# A nanobody against a Mycobacterium tuberculosis FkbM family methyltransferase

Target methyltransferase: MQRSASTDPLWECRRCALGDVDGTISINVAGNEGASSSVLPMLKRHQDAFPPANYVGAQRVPIHRLDSVAADVLRPNDIAFLKIDVQGFEKQVIAGGDSTVHDRCVGMQLELSFQPLYEGGMLIREALDLVDSLGFTLSGLQPGFTDPRNGRMLQADGIFFRGSD

Starting nanobody: QVQLVESGGGLVRTGGSLRLSCAASGSILRRYRLKWYRQAPGLQREWIATIKKLLPNDYASSVEGRFTGSRENEETVYLYLNNLEPEDTAVYYCEVSSFRGRRIYWGQGTQVTVSS

Co-folded model of the target and the binder:
Amino acid sequence: MQRSASTDPLWECRRCALGDVDGTISINVAGNEGASSSVLPMLKRHQDAFPPANYVGAQRVPIHRLDSVAADVLRPNDIAFLKIDVQGFEKQVIAGGDSTVHDRCVGMQLELSFQPLYEGGMLIREALDLVDSLGFTLSGLQPGFTDPRNGRMLQADGIFFRGSD
Amino acid sequence: QVQLVESGGGLVRTGGSLRLSCAASGSILRRYRLKWYRQAPGLQREWIATIKKLLPNDYASSVEGRFTGSRENEETVYLYLNNLEPEDTAVYYCEVSSFRGRRIYWGQGTQVTVSS
């Protein structure tokens, strides 16, 4: 059914990576239609758990800090909820958006890894400590990527909101 | 009542080093963002560093590479001043701010004087 386009959410898309610097960076392109693409080397555990995610190439893309992008897209008094799904680069995205997170974000969704999947990626203990240090409390947990060979959950999505103050 | 106390200032020769501290009462540093500012005589107060818990600190270009901040614990933050120059002479202040800057607190300041 064709509903009026005026009732759909307005989306804006930007073709860039997010990180802790502005510039250009190489991103490793995954074979699963890019779904597991990352700036970081993929570890064997990930490759063994889902071989279609193996890297098939690399691509140069713009990289920006979230603070740089947010200055362009958020109006002065906008409040934000931040969803991060960047395949191991979560800490760098948060570091590049520290002002936006501190000043504008009332909530966050973050992909949490229980086991290493990308070289240098943040695991759940560090991620929980980091988000707590930014003033957020874990409010929900949704199961995610599971290793089909043994049934172990490898990732989950954490939902966080700021505490009452 | 929120209290912020800077200390560690003093007189030092060019090329010298100092360690400043910012001590805060209560749980203020757990939830609030801490920044260092300085104010040279006759000039406006200038931001020089933002001290974070588990993320890299931010520094003004004028001090990057020479100044390093660290969080000692939930009550104390340090700023290490290295390779000091006469232009670094100023009163140094710590500031803490809440989400969206709804509350902002300043310390009394500590004097740093760098002689030739």
């Amino acid at each position: 059914m064709q509903r009026s386009a005026s009732t759909d959410p307005l989306w804006e898309c930007r073709r860039c990576a997010l990180g802790d610097v502005d510039g250009t960076i190489s991103i490793n392109v995954a074979g699963n239609e890019g779904a597991s693409s990352s700036v970081l080397p993929m570890l064997k555990r990930h490759q063994d758990a889902f071989p279609p995610a193996n890297y098939v190439g690399a691509q140069r893309v713009p990289i920006h800090r979230l603070d740089s992008v947010a200055a362009d897209v958020l109006r002065p008094n906008d409040i934000a909820f931040l969803k991060i799904d960047v395949q191991g680069f979560e800490k760098q995205v948060i570091a590049g958006g520290d002002s936006t997170v501190h000043d504008r974000c009332v909530g966050m969704q973050l992909e949490l890894s229980f086991q290493p999947l990308y070289e240098g990626g943040m695991l759940i203990r560090e991620a929980l400590d980091l988000v707590d240090s930014l003033g957020f409390t874990l409010s929900g947990l949704q199961p995610g990527f599971t290793d089909p060979r043994n049934g172990r959950m490898l990732q989950a999505d954490g939902i966080f909101f700021r505490g009452s103050d | 009542q929120v209290q912020l106390v800077e200390s560690g200032g003093g007189l030092v020769r060019t090329g010298g080093s100092l360690r400043l501290s910012c001590a805060a009462s209560g749980s203020i540093l757990r939830r609030y963002r801490l920044k260092w500012y300085r104010q040279a005589p006759g000039l406006q107060r200038e931001w020089i560093a933002t001290i974070k818990k588990l993320l890299p600190n931010d520094y003004a270009s004028s001090v990057e590479g020479r100044f390093t901040g660290s969080r000692e614990n939930e009550e104390t933050v340090y700023l290490y001043l290295n390779n000091l120059e006469p232009e670094d002479t100023a009163v140094y202040y710590c500031e803490v701010s809440s989400f969206r800057g709804r509350r902002i607190y300043w310390g009394q300041g500590t004097q740093v004087t760098v002689s030739s």

The site comprised target helices spanning Lys91 to Asp103 and Asp129 to Leu134, with neighboring loops that included Val106 and Arg162. Initially, binder Arg33 (CDR1) and Lys52 (CDR2) formed salt bridges with target Asp98, binder Leu54 and Leu55 covered target Leu130, and CDR3 lay near target His102. Numbering is sequential along each chain, not by an antibody scheme.

All structures and outcomes came from comparing computed models, and none was measured.

## CDR3 and the His102 surface

When R100Q was introduced into the starting nanobody, predicted binding was essentially unchanged. Binder Arg100 had rested against target Ile79, whereas the neutral glutamine only grazed that area.

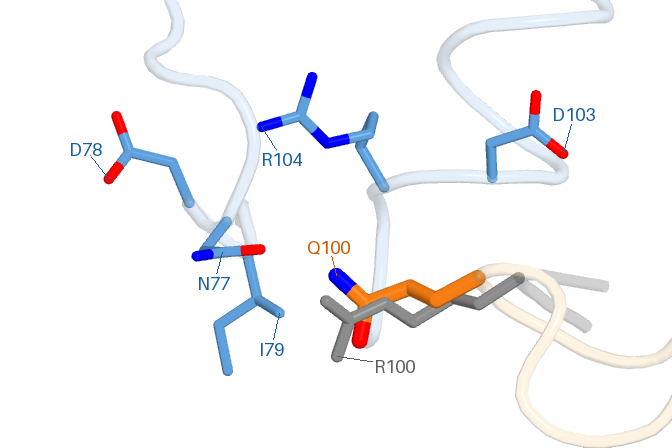
R100Q near target Ile79 and Asp103, with the old side chain gray, the new one orange and target residues blue. Dashes in these pictures mark polar contacts in a single prediction; only those that persist from model to model count as bonds in the text.

The modelled interaction benefited from R100Y, which became the parent sequence. The binder shifted, and its Tyr100 left target Ile79 for Arg104 and Val106, making a backbone-to-backbone hydrogen bond with His102. Any of these residues could offer that backbone, so the ring probably helped by seating the loop.

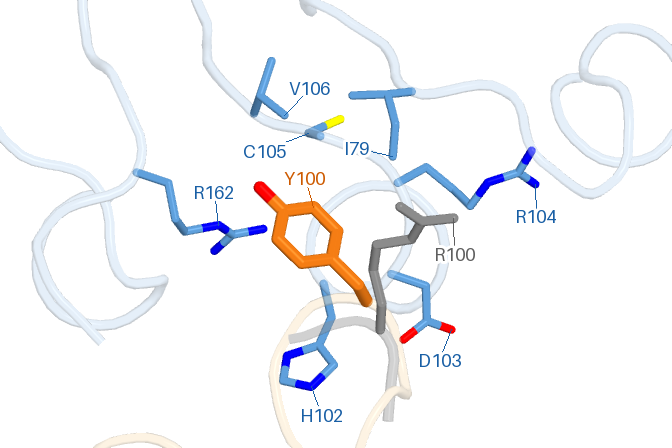
R100Y among target His102, Arg104 and Val106.

R33W with F99Y computed as flat against the parent sequence. Binder Trp33 gave up salt bridges to target Asp98 and Asp103 but lay across Asp98, Ser99, His102 and Leu134. Binder Tyr99 kept only target His102 and Arg162 of its former partners. The pose moved again, and gains may have offset losses.

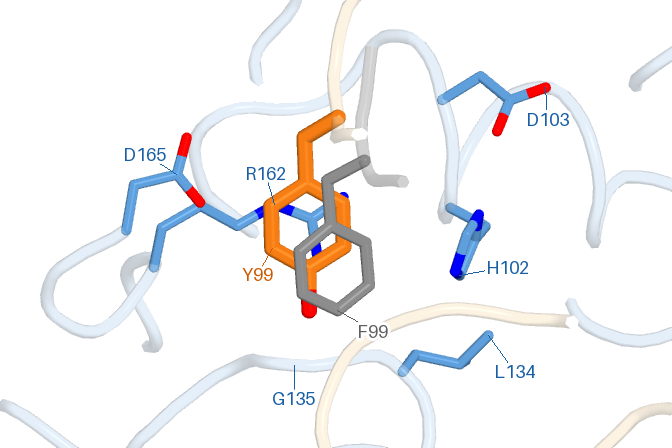
F99Y near target His102 and Arg162.

## CDR2 beside Asp98

Introducing K52R left predicted binding about the same. Like the lysine, binder Arg52 hydrogen-bonded to the target Ala95 backbone and sat near the like charge of Arg65.

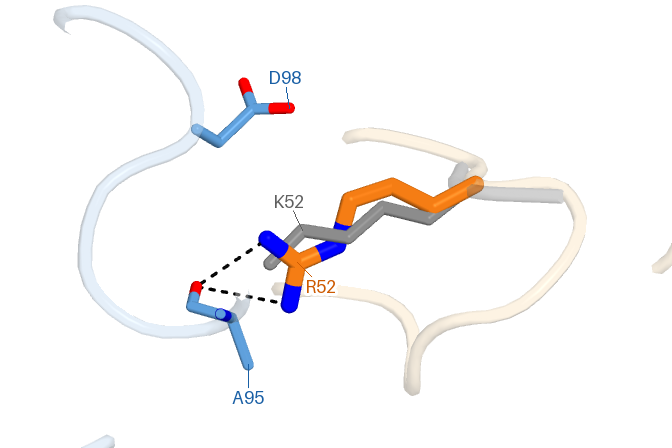
K52R beside target Ala95 and Asp98.

The variant combining K52R and D58M benefited in the model and became the parent sequence. Binder Asp58 had paired with target Arg65; Met58 instead lay against target Asp98, which now formed a salt bridge with binder Arg52. Since K52R alone was flat, D58M made the difference in this background, perhaps by removing an acid that competed for Arg52.

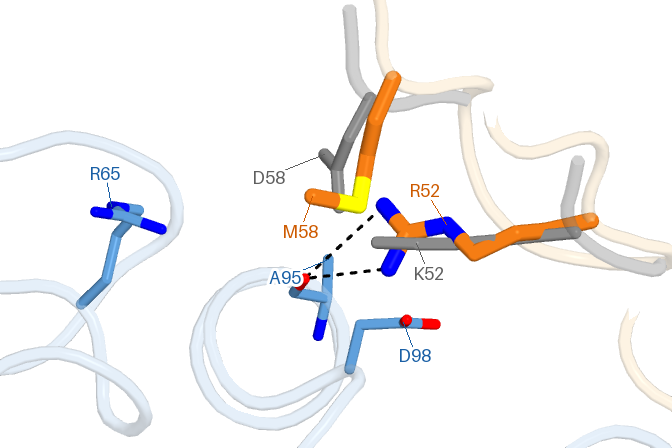
K52R and D58M with target Arg65, Ala95 and Asp98.

## CDR1 and CDR3 between the helices

S97F came out flat for computed binding. Binder Ser97 had a backbone-mediated hydrogen bond with target His102, while Phe97 leaned on Asp103. Binder Phe99 was drawn off target His102, Leu134 and Gly135 toward Ile79, apparently an even exchange.

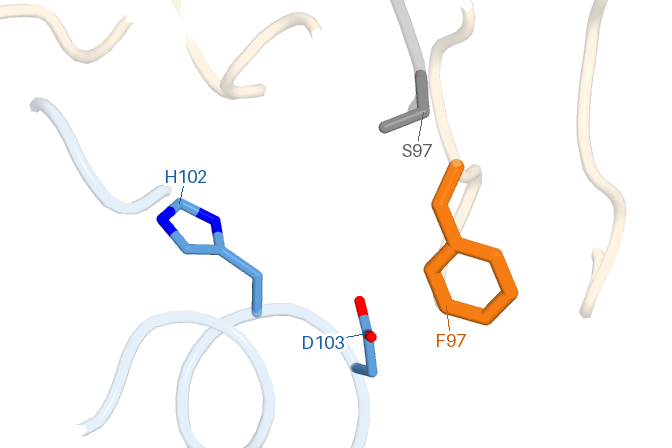
S97F beside target His102 and Asp103.

With Y32H introduced, predicted binding improved, and the swap was carried forward. Binder Tyr32 had no persistent contact, and histidine merely brushed target His102 and Ser133. The benefit was probably indirect, since neighboring binder Arg31 gained a salt bridge with target Asp132 and a hydrogen bond to its backbone.

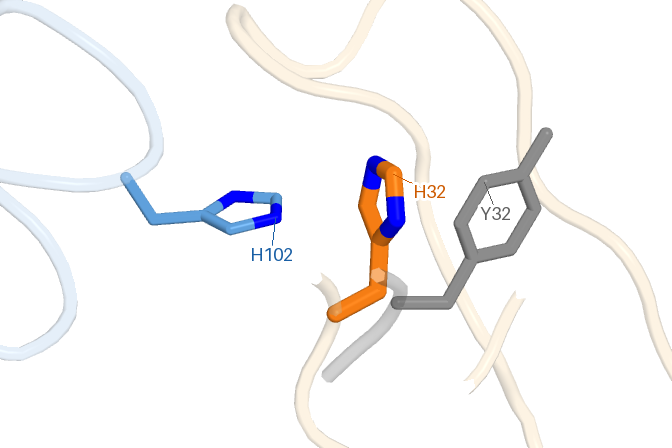
Y32H near target His102.

## The Lys91 to Asp103 helix

The modelled interaction suffered badly from R33L with L55F. Binder Leu33 still touched target Asp98 and His102, but could make neither the salt bridge nor the hydrogen bond that arginine had. Binder Phe55 added target Ile94 to the leucine's partners, Lys91, Ala95 and Leu130. The loss could not be apportioned between the swaps.

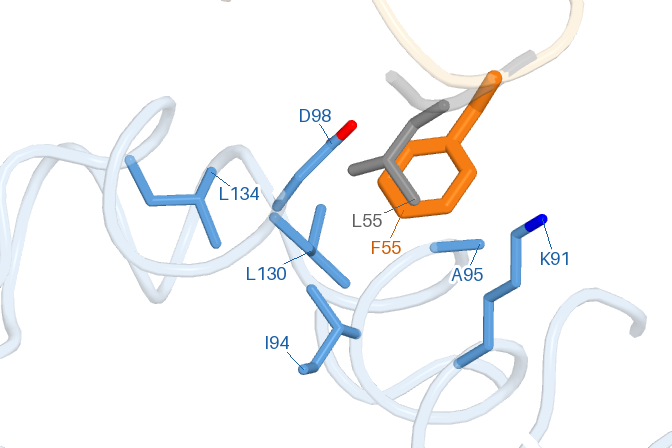
L55F among target Lys91, Ile94, Ala95 and Leu130.

R52L was negative for computed binding. Binder Arg52 had engaged both the Asp98 carboxylate and the Ala95 backbone of the target, while leucine scarcely reached Asp98. This polar spot seemed to need a long, positive hydrogen-bond donor.

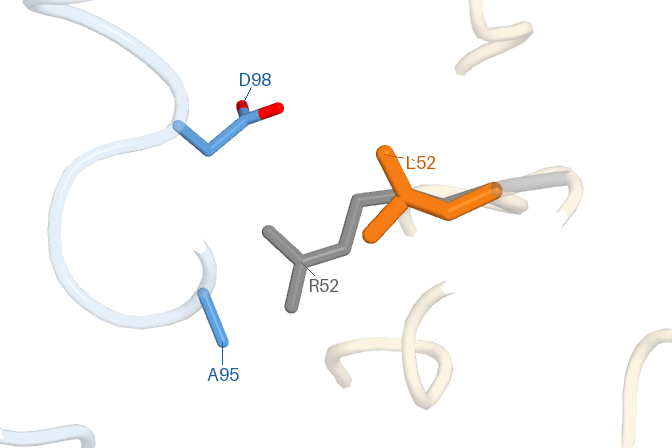
R52L beside target Ala95 and Asp98.

## Around Arg162 and Asp98

When F99W was introduced, predicted binding hardly changed. Binder Trp99 kept target Gly135 and Arg162 but traded His102 and Leu134 for Ser164 and Asp165, suggesting that a larger ring could find equivalent surface.

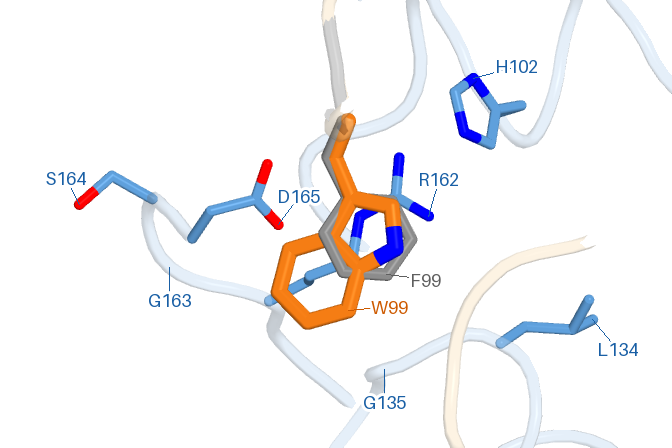
F99W among target Gly135, Arg162, Ser164 and Asp165.

The modelled interaction suffered from the reversion Y100R. Binder residue 100 left target Val106 and Arg162 for Ile79, bringing its charge near Arg104. Target His102 lost its hydrogen bonds with binder residues 33, 97 and 100, supporting the idea that tyrosine organized this region.

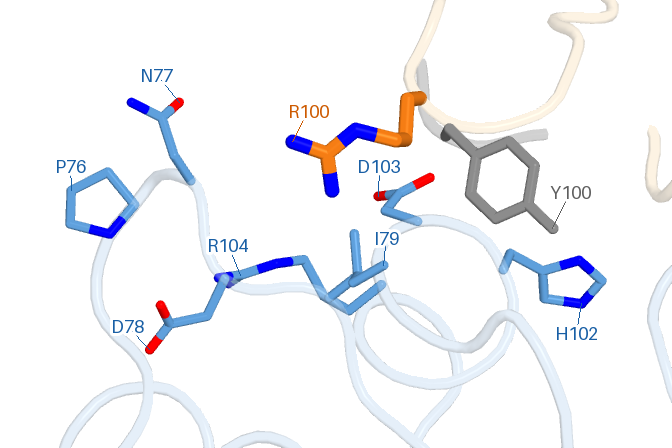
Y100R near target Ile79, His102 and Arg104.

Another reversion, M58D, computed as worse than the parent sequence. Binder Asp58 regained its salt bridge with target Arg65, but the methionine's contact with Asp98 disappeared, as did binder Arg52's packing against target Ala95. Evidently the ion pair did not compensate.

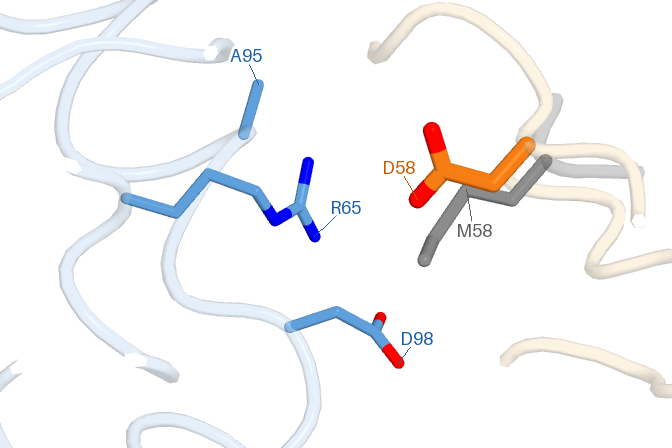
M58D with target Arg65, Ala95 and Asp98.

Introducing F99L weakened predicted binding. Binder Leu99 retained target His102 and Arg162 and added a backbone-mediated hydrogen bond with Asp165, but lost Leu134 and Gly135. Tyrosine had lost those too in the tolerated double swap, so the missing ring was the likelier problem.

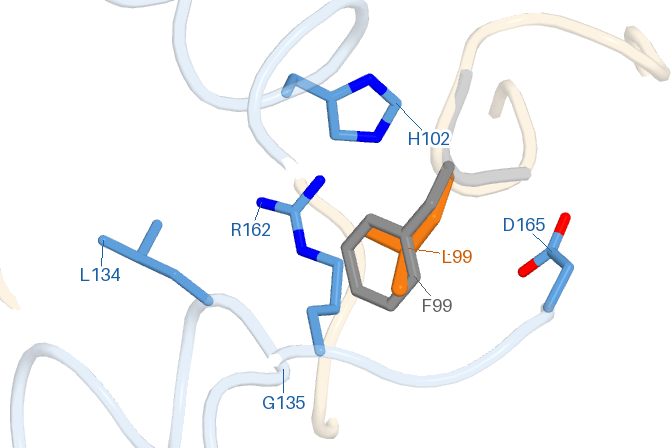
F99L among target His102, Leu134, Gly135 and Arg162.

## The Leu130 patch and His102

The variant carrying L54K and Y100R suffered heavily in the model. Binder Leu54 had spanned target Asp129, Leu130 and Ser133; lysine kept only Leu130, with no salt bridge to Asp129. Binder Arg100 again lost the bond to target His102 and approached Arg104. Y100R alone had cost less, implying that lysine added to the damage.

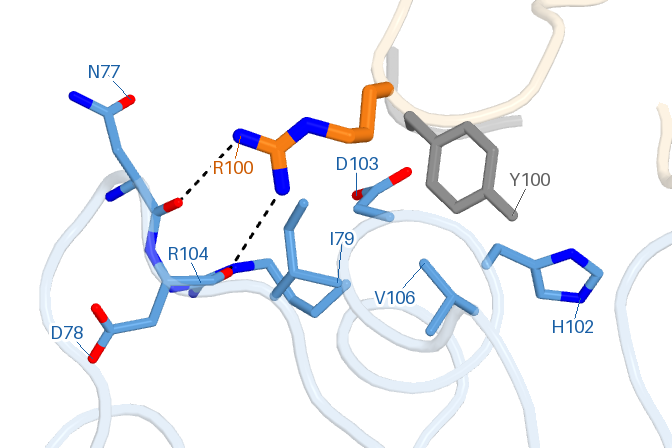
Y100R near target Asn77, His102 and Arg104.

L54F was flat for computed binding. Binder Phe54 covered the same target residues as leucine, so the patch appeared to accept either hydrophobic shape.

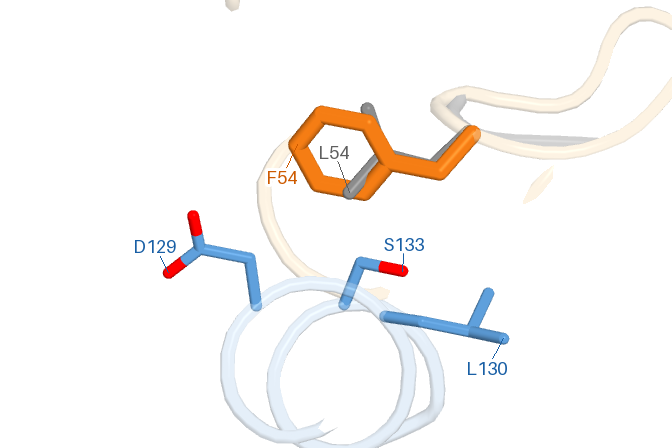
L54F against target Asp129, Leu130 and Ser133.

When R33Y was introduced, predicted binding fell sharply. Binder Tyr33 touched target Asp98 and Leu134 but lost the Asp98 salt bridge and its hold on His102. Charge alone may not explain this, because tryptophan had been tolerated alongside F99Y in an earlier parent, perhaps by covering more of the helix.

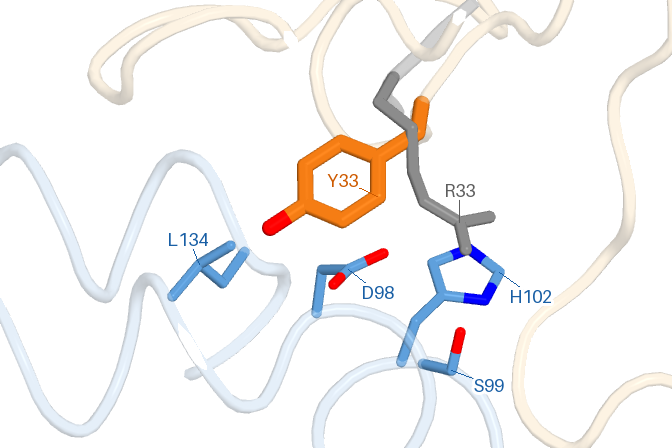
R33Y with target Asp98, His102 and Leu134.

The modelled interaction was essentially unaffected by S98N. Binder Ser98 had only skimmed target His102, and asparagine touched His102 and Asp103 just as lightly, as befitted a peripheral position.

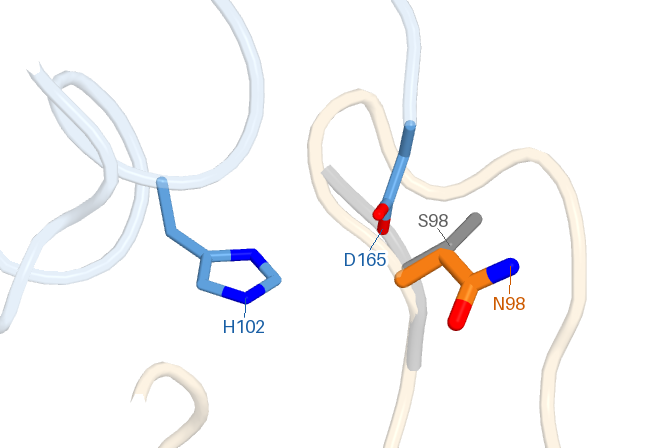
S98N near target His102 and Asp165.

## What the target wants

The best design carried Y32H, K52R, D58M and R100Y, and was predicted to bind far better than the start, with a confidently modelled interface.

Final nanobody: QVQLVESGGGLVRTGGSLRLSCAASGSILRRHRLKWYRQAPGLQREWIATIRKLLPNMYASSVEGRFTGSRENEETVYLYLNNLEPEDTAVYYCEVSSFYGRRIYWGQGTQVTVSS

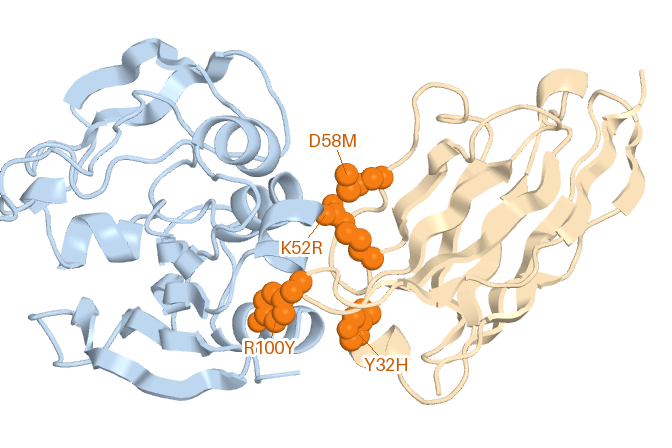
The final complex, with the target pale blue, the binder pale orange and the changed side chains as orange spheres.

The predictions favored positive side chains facing the target's acids: binder Arg33 and Arg52 at Asp98, with Met58 alongside, and binder Arg30 and Arg31 at Asp132, the latter apparently helped by His32. They favored hydrophobic cover for target Leu130, from leucine or phenylalanine at binder position 54, beside Leu55. In CDR3 they favored an aromatic ring at 99 against target Arg162, and Tyr100 against target Val106 with its backbone bonded to His102. Binder positions 97 and 98 tolerated the swaps tried.

The models argued against tyrosine at binder position 33, leucine at 52 or 99, aspartate at 58, arginine at 100 and probably lysine at 54. The pairing of Leu33 with Phe55 was also strongly disfavored.